A leucine set among charged neighbours marked the helical face of small ribosomal subunit protein bS20 on which a 120-residue nanobody (VHH) was modelled. All structures and binding effects described here were inferred by computation, and none was observed experimentally.

Target sequence: MPTHVSSAKRMRSDKKRRQRNRMVKSQVKSAEKKVRQAQSRDQALKDLATVTSLLDKAASKGVVHSRTADRKKSKLAKAVNVMKTESAEKPAAKKN

Starting nanobody: QVQLQESGGGLVQPGGSLRLSCAASGSTDGIVYMGWYRQDPGKGRELVALITPRGRRSYAGSVKGRFTISRDNAKNTVYLEMSSLKPEDTAVYYCNAYQLDDFIDETEFWGQGTQVTVSS

A model of the two together, with the target as the first chain:
Amino acid sequence: MPTHVSSAKRMRSDKKRRQRNRMVKSQVKSAEKKVRQAQSRDQALKDLATVTSLLDKAASKGVVHSRTADRKKSKLAKAVNVMKTESAEKPAAKKN
Amino acid sequence: QVQLQESGGGLVQPGGSLRLSCAASGSTDGIVYMGWYRQDPGKGRELVALITPRGRRSYAGSVKGRFTISRDNAKNTVYLEMSSLKPEDTAVYYCNAYQLDDFIDETEFWGQGTQVTVSS
């Protein structure tokens, strides 16, 4: 960090941009929560796809650093993979 | 404002292969994923596969290893390559797109469906 959190450096009369960035960050945070709260594999996969795309868009707009977006995507994907493995690993082959 | 045009369904013998295509047109900005669902006779519509604009792929467990989803960004088209087809894969397959224009506007788009029948 080049400056402390709460630095006045970011106050350069860019209030609309700050408000938009806070709304985008809130959207991302809400999408992350949906992934963690998903009750089924199918829903978790949909929520993961959504947050992945939102993080890519946020990084593209400069709202979050690309490194931060990559780290969040990786962490969320791992969380879904663990859930999918625990839920979906029953073989259906009962044919004789 | 997104139109999805499916093609590639049909009748195939068990063990056979098919390739489904779904071309997206219209106002495609904001699409966060596309994918395929299928509807078995007597059951609800279930997820088969998803793909994001940057190519992250996900599959239902019942089709993993047999089906491959892919996309051609230049053609704005998503494909489902189906191999080792079984009678239980018989269903109407629907292309789907999920669009998120801002954090409160969500829209799902669906194709008309294409019949896949796996029968001897």

Residues are numbered sequentially along each chain, without an antibody numbering scheme. The leucine, target L45, initially lay against binder L47, L50 and S58, while CDR1 met the target around A49 and S53, and CDR3 reached M23, Q27 and L54. The starting design served as the first lead.

## Round 1: V32L

The V32L variant was expected to bind more tightly than the starting design. In CDR1, valine had touched target T50 and S53. Leucine kept the S53 contact and a backbone hydrogen bond to it, but exchanged T50 for target L54, which binder L100 ceased to touch. The longer side chain probably gained by reaching a more hydrophobic partner. The edit was carried forward into the current lead.

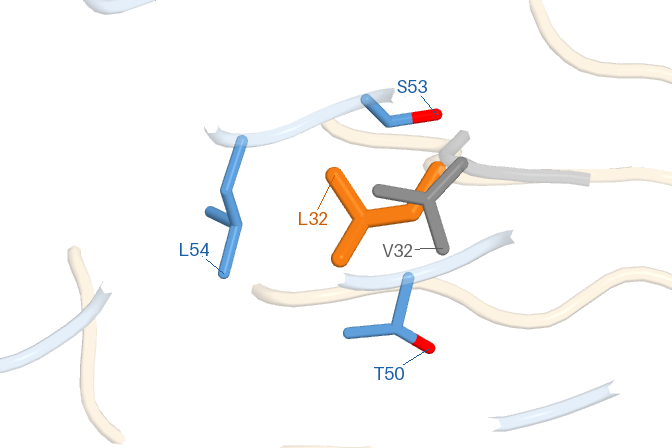
V32L beside target T50, S53 and L54, with the old side chain gray, the new one orange and target residues blue. Dashes in these pictures mark polar contacts in a single prediction; the discussion ignores those that don't recur across predictions.

## Round 2: L50Y

Swapping in L50Y gave a much weaker predicted binder than the current lead. This CDR2 leucine had rested against target L45 and K46, whereas the tyrosine variant could not be placed reliably. A rigid, hydroxyl-bearing ring may have been a poor fit for that space.

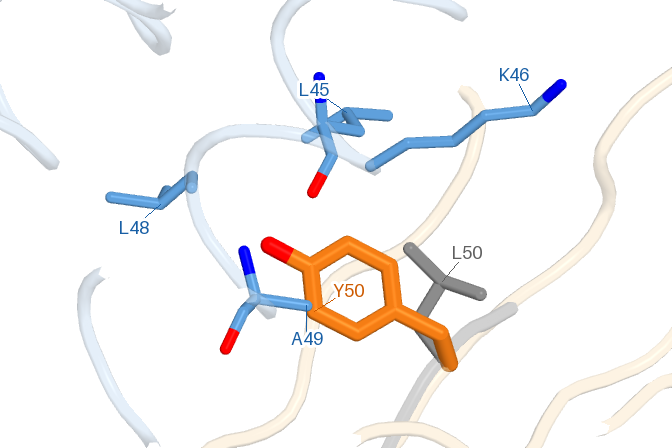
L50Y laid onto the earlier design's pose, with target L45, K46, L48 and A49.

## Round 3: T52N

After T52N, the modelled interface was plausibly far less stable. The binder's CDR2 threonine had touched target A49 and the target's own T52, and no dependable arrangement emerged with asparagine. Replacing a compact, branched side chain with a polar amide probably spoiled a close fit.

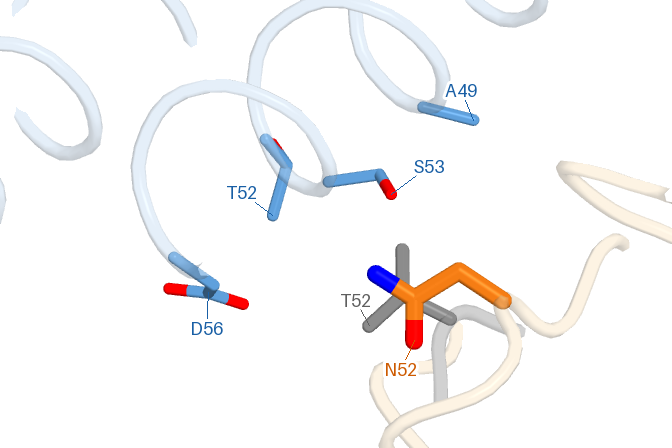
T52N near target A49, T52, S53 and D56.

## Round 4: L50D

When L50D was introduced, predicted binding was greatly weakened, and the binder's position became uncertain. Aspartate might in principle have paired with target K46, but it removed the leucine's nonpolar cover over that residue and target L45. Partly burying a charge there was probably costly.

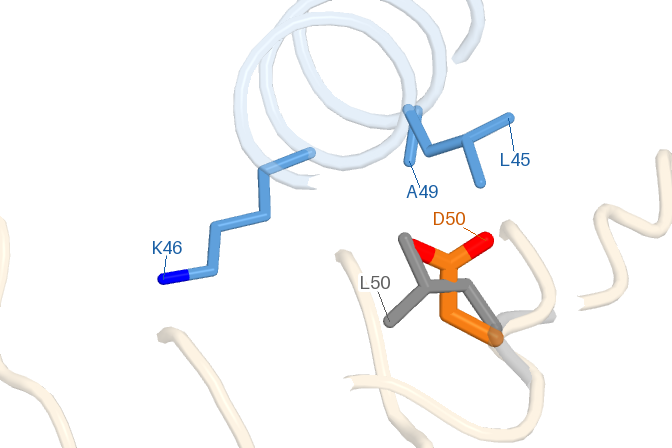
L50D superimposed on the earlier design's pose, with target L45, K46 and A49.

## Round 5: Y33F

For Y33F, computed affinity fell far below that of the current lead, with no convincing model of the complex. The CDR1 tyrosine had lain against target K46 and A49. Phenylalanine lacks only the hydroxyl, which had no identified hydrogen bond to the target, so the contacts did not explain the loss.

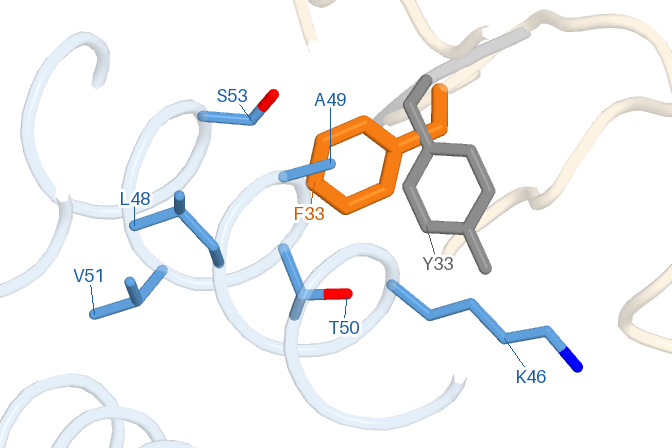
Y33F placed on the earlier design's pose, with target K46, L48, A49, T50, V51 and S53.

## Round 6: L32Q

The L32Q variant was expected to bind more weakly than the current lead. Glutamine preserved the leucine's contacts with target S53 and L54 and the backbone hydrogen bond, while adding a contact with target T50 and a further hydrogen bond to S53. These additions apparently did not repay the cost of placing a polar amide beside L54, and leucine was kept.

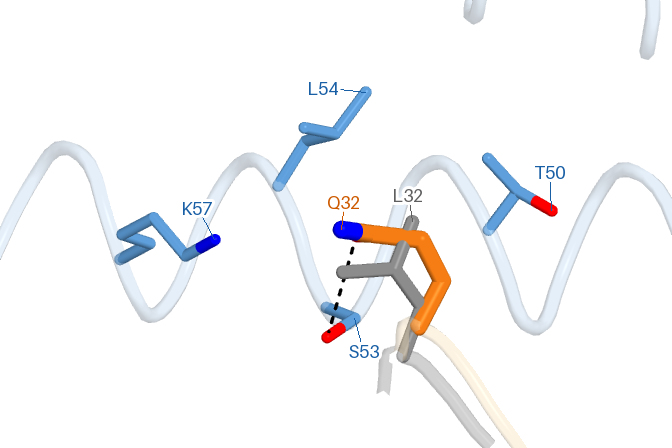
L32Q beside target T50, S53, L54 and K57.

## Round 7: T52S

With T52S swapped in, the nanobody became a far weaker predicted binder whose placement was unresolved. Serine retains the hydroxyl of threonine but lacks its methyl group. Together with the asparagine result, this suggested that the methyl helped fill the space against target A49 and T52, or helped shape the loop.

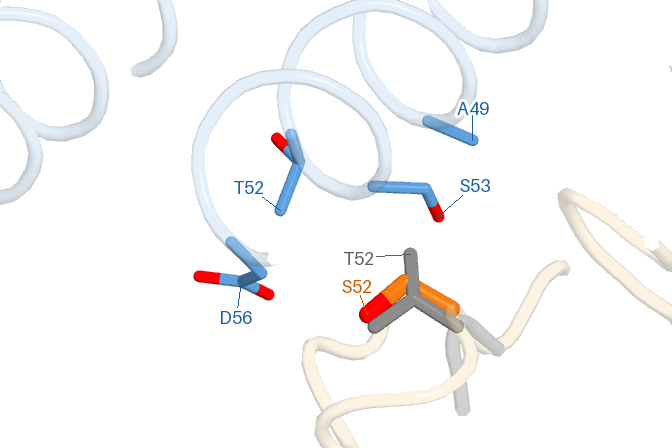
T52S overlaid on the earlier design's pose, with target A49, T52, S53 and D56.

## Round 8: Y98W

The computed interface after Y98W was plausibly much less stable. The CDR3 tyrosine had touched target T50, but the tryptophan variant yielded no trustworthy binding geometry. The larger indole may have crowded the helix or neighbouring binder residues.

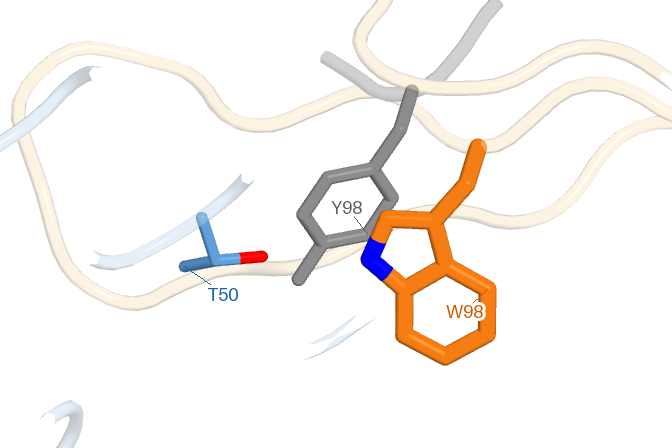
Y98W next to target T50.

## Round 9: Y33R

Introducing Y33R sharply weakened predicted binding and left the docking in doubt. The edit replaced the ring lying against target K46 and A49 with a flexible cation, which the lysine could have repelled. Because neutral phenylalanine had also fared badly, a specific need for tyrosine seemed the broader explanation.

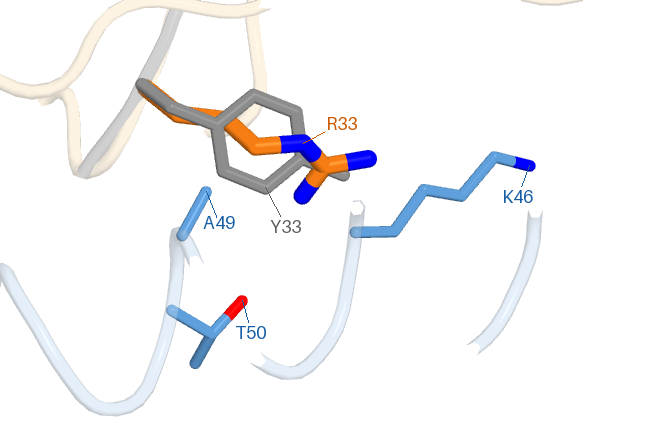
Y33R laid onto the earlier design's pose, with target K46, A49 and T50.

## Round 10: S58D

With S58D, predicted affinity was greatly diminished relative to the current lead. This CDR2 serine had touched target L45, and the aspartate variant found no well-supported position. Although the target is rich in basic residues, the immediate partner here was a leucine, which offers a carboxylate little compensation for lost water.

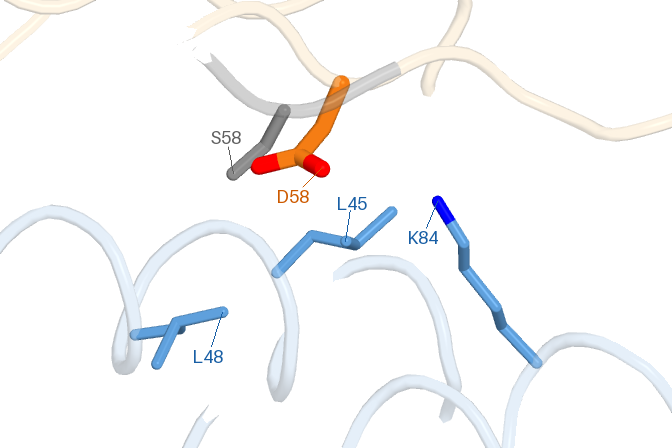
S58D near target L45, L48 and K84.

## Round 11: R56K

The R56K variant was expected to bind far more weakly, and its orientation was uncertain. The CDR2 arginine had rested against target T52. Since lysine preserves the charge, the reach or flat shape of the guanidinium group may have mattered, though that contact hardly accounted for so large an effect.

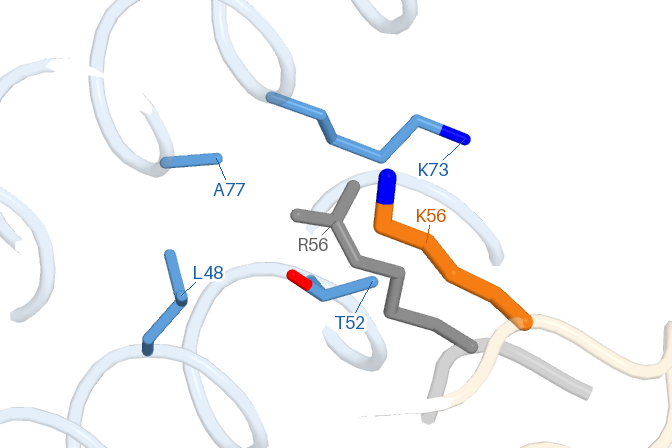
R56K among target L48, T52, K73 and A77.

## Round 12: L50F

Swapping in L50F produced a much weaker predicted binder, without a credible bound arrangement. Phenylalanine is hydrophobic, like the leucine that had met target L45 and K46, yet it fared poorly, as tyrosine had. The ring itself therefore seemed ill suited to this position.

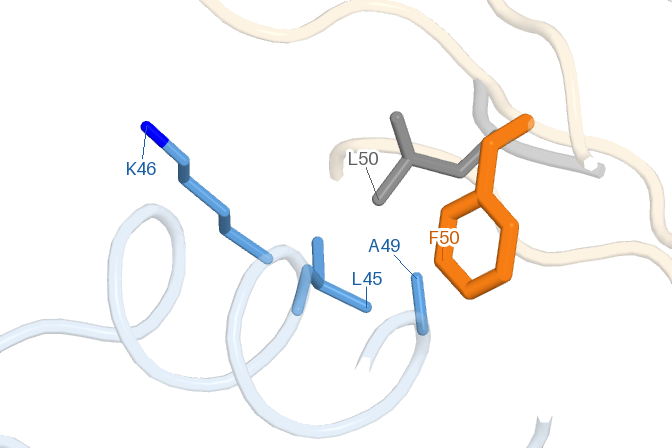
L50F beside target L45, K46 and A49.

## Round 13: S58V

Following S58V, the modelled interface was plausibly far less stable. Valine touched target L45, as serine had, while binder L50 lost its contact with that leucine. Elsewhere, binder Y33 gained target T50, binder L100 regained target L54, and binder F103 reached target K57. These shifts did not clearly explain the decline, although valine's branched side chain may have displaced L50 without reaching any new surface itself.

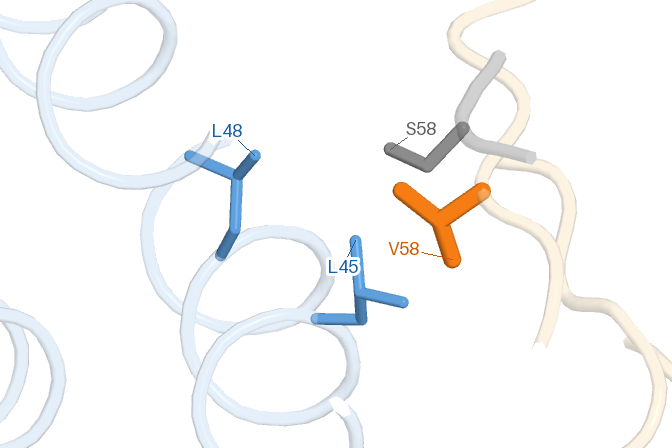
S58V next to target L45 and L48.

## Round 14: F103I

When F103I was introduced, predicted binding was severely weakened, and no reliable complex was obtained. In the current lead, this CDR3 phenylalanine lay against target V24 and Q27. Isoleucine remained hydrophobic but probably lacked the length and broad face needed to cover that patch.

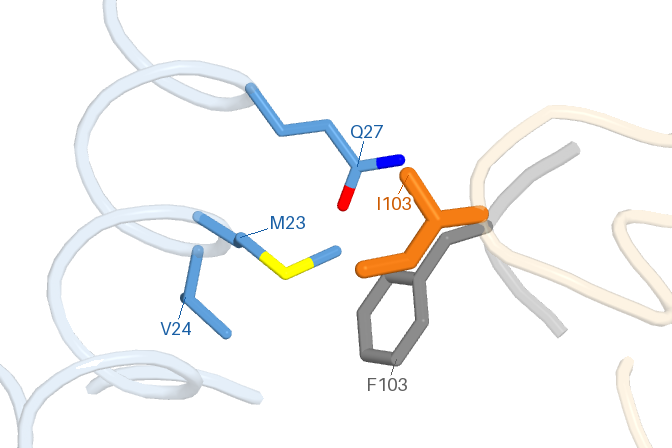
F103I superimposed on the earlier design's pose, with target M23, V24 and Q27.

## Round 15: S58F

For S58F, predicted affinity improved over the current lead. Whereas serine had touched only target L45, phenylalanine spanned target L45, L48 and A49. Binder L50 lost its L45 contact, binder F103 left target V24, and a backbone hydrogen bond from binder Y59 to target R41 disappeared. The ring's wider nonpolar coverage, which valine had not achieved, probably outweighed these losses. S58F joined V32L in the current lead.

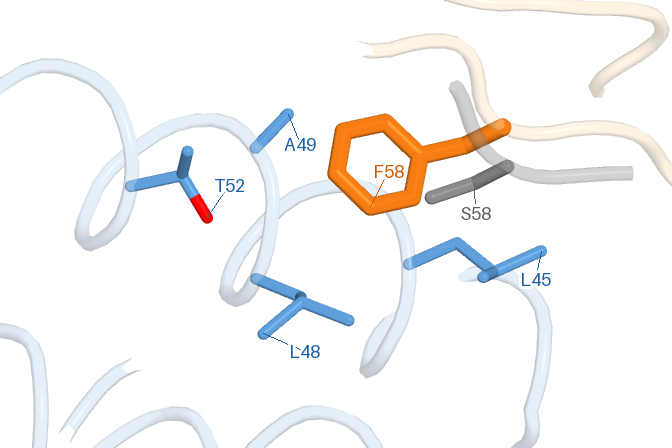
S58F against target L45, L48, A49 and T52.

## Round 16: L50G

The L50G variant was expected to bind much more weakly than the current lead, and could not be positioned with confidence. Binder L50 had by then settled against target K46 and A49. Removing its side chain probably left a gap and loosened the backbone, indicating that it still mattered with F58 present.

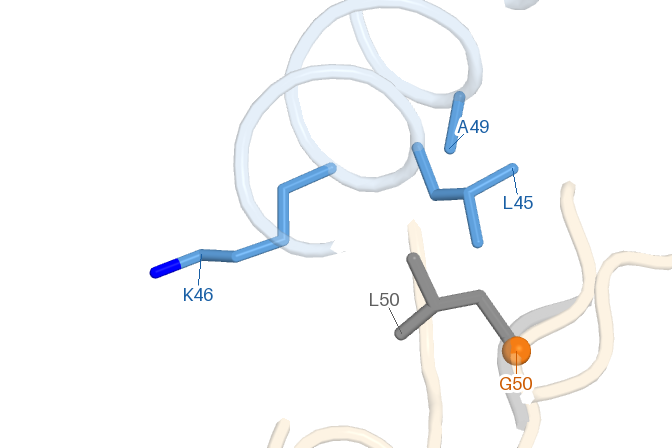
L50G placed on the earlier design's pose, with target L45, K46 and A49.

## Round 17: L32W

With L32W swapped in, the nanobody ended up a far weaker predicted binder, with no well-defined placement. Leucine had fitted against target S53 and L54 while its backbone bonded to S53. Tryptophan was probably too bulky to preserve that close approach.

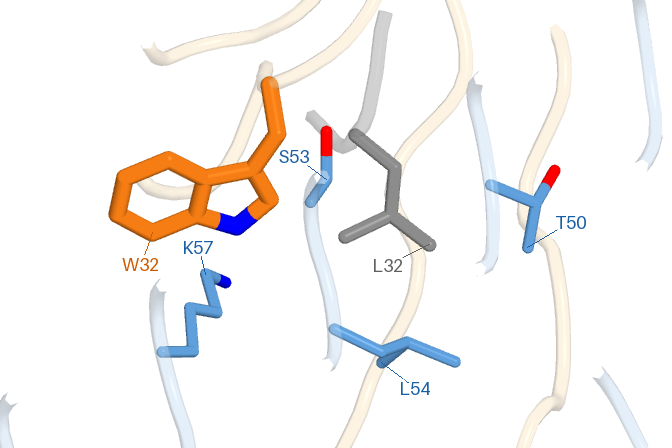
L32W beside target T50, S53, L54 and K57.

## Final design

The best design overall carried V32L and S58F. It was predicted to bind far better than the starting nanobody, and its interface was modelled with confidence.

Final sequence: QVQLQESGGGLVQPGGSLRLSCAASGSTDGILYMGWYRQDPGKGRELVALITPRGRRFYAGSVKGRFTISRDNAKNTVYLEMSSLKPEDTAVYYCNAYQLDDFIDETEFWGQGTQVTVSS

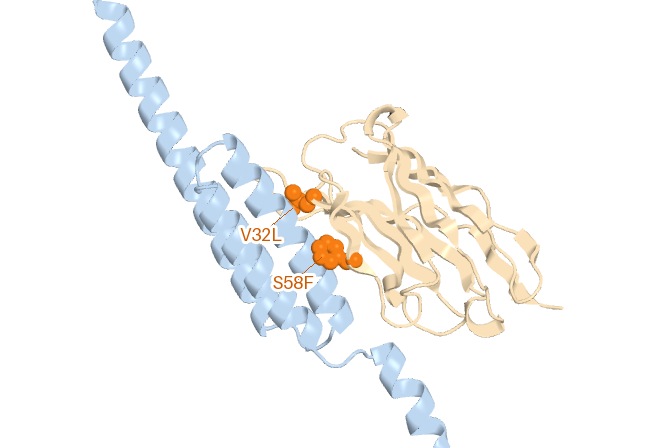
The final complex, with the target pale blue, the binder pale orange and the side chains changed by V32L and S58F as orange spheres.

## What the target favored

The predictions favored closely fitted nonpolar side chains along the target helix from L45 to L54. At binder position 58, this meant an aromatic ring spanning target L45, L48 and A49. At binder position 32, it meant a medium-sized aliphatic residue reaching target L54, with its backbone bonded to target S53. Between them, binder position 50 favored leucine over aromatic, acidic or absent side chains.

The predictions also favored keeping binder Y33 on target A49, binder T52 on target A49 and T52, binder R56 on target T52, binder Y98 on target T50, and binder F103 on target M23. A salt bridge from binder E106 to target K34 and a like-charge approach of binder K64 to target R41 appeared in the final model but were not tested.

The models disfavored charged or polar replacements on the nonpolar stripe, larger rings at binder positions 32, 50 and 98, and even conservative edits at 33, 52 and 56. Neither added hydrophobicity nor an extra hydrogen bond was sufficient for better predicted binding, which appeared to depend on matching each side chain's shape to the surface it faced.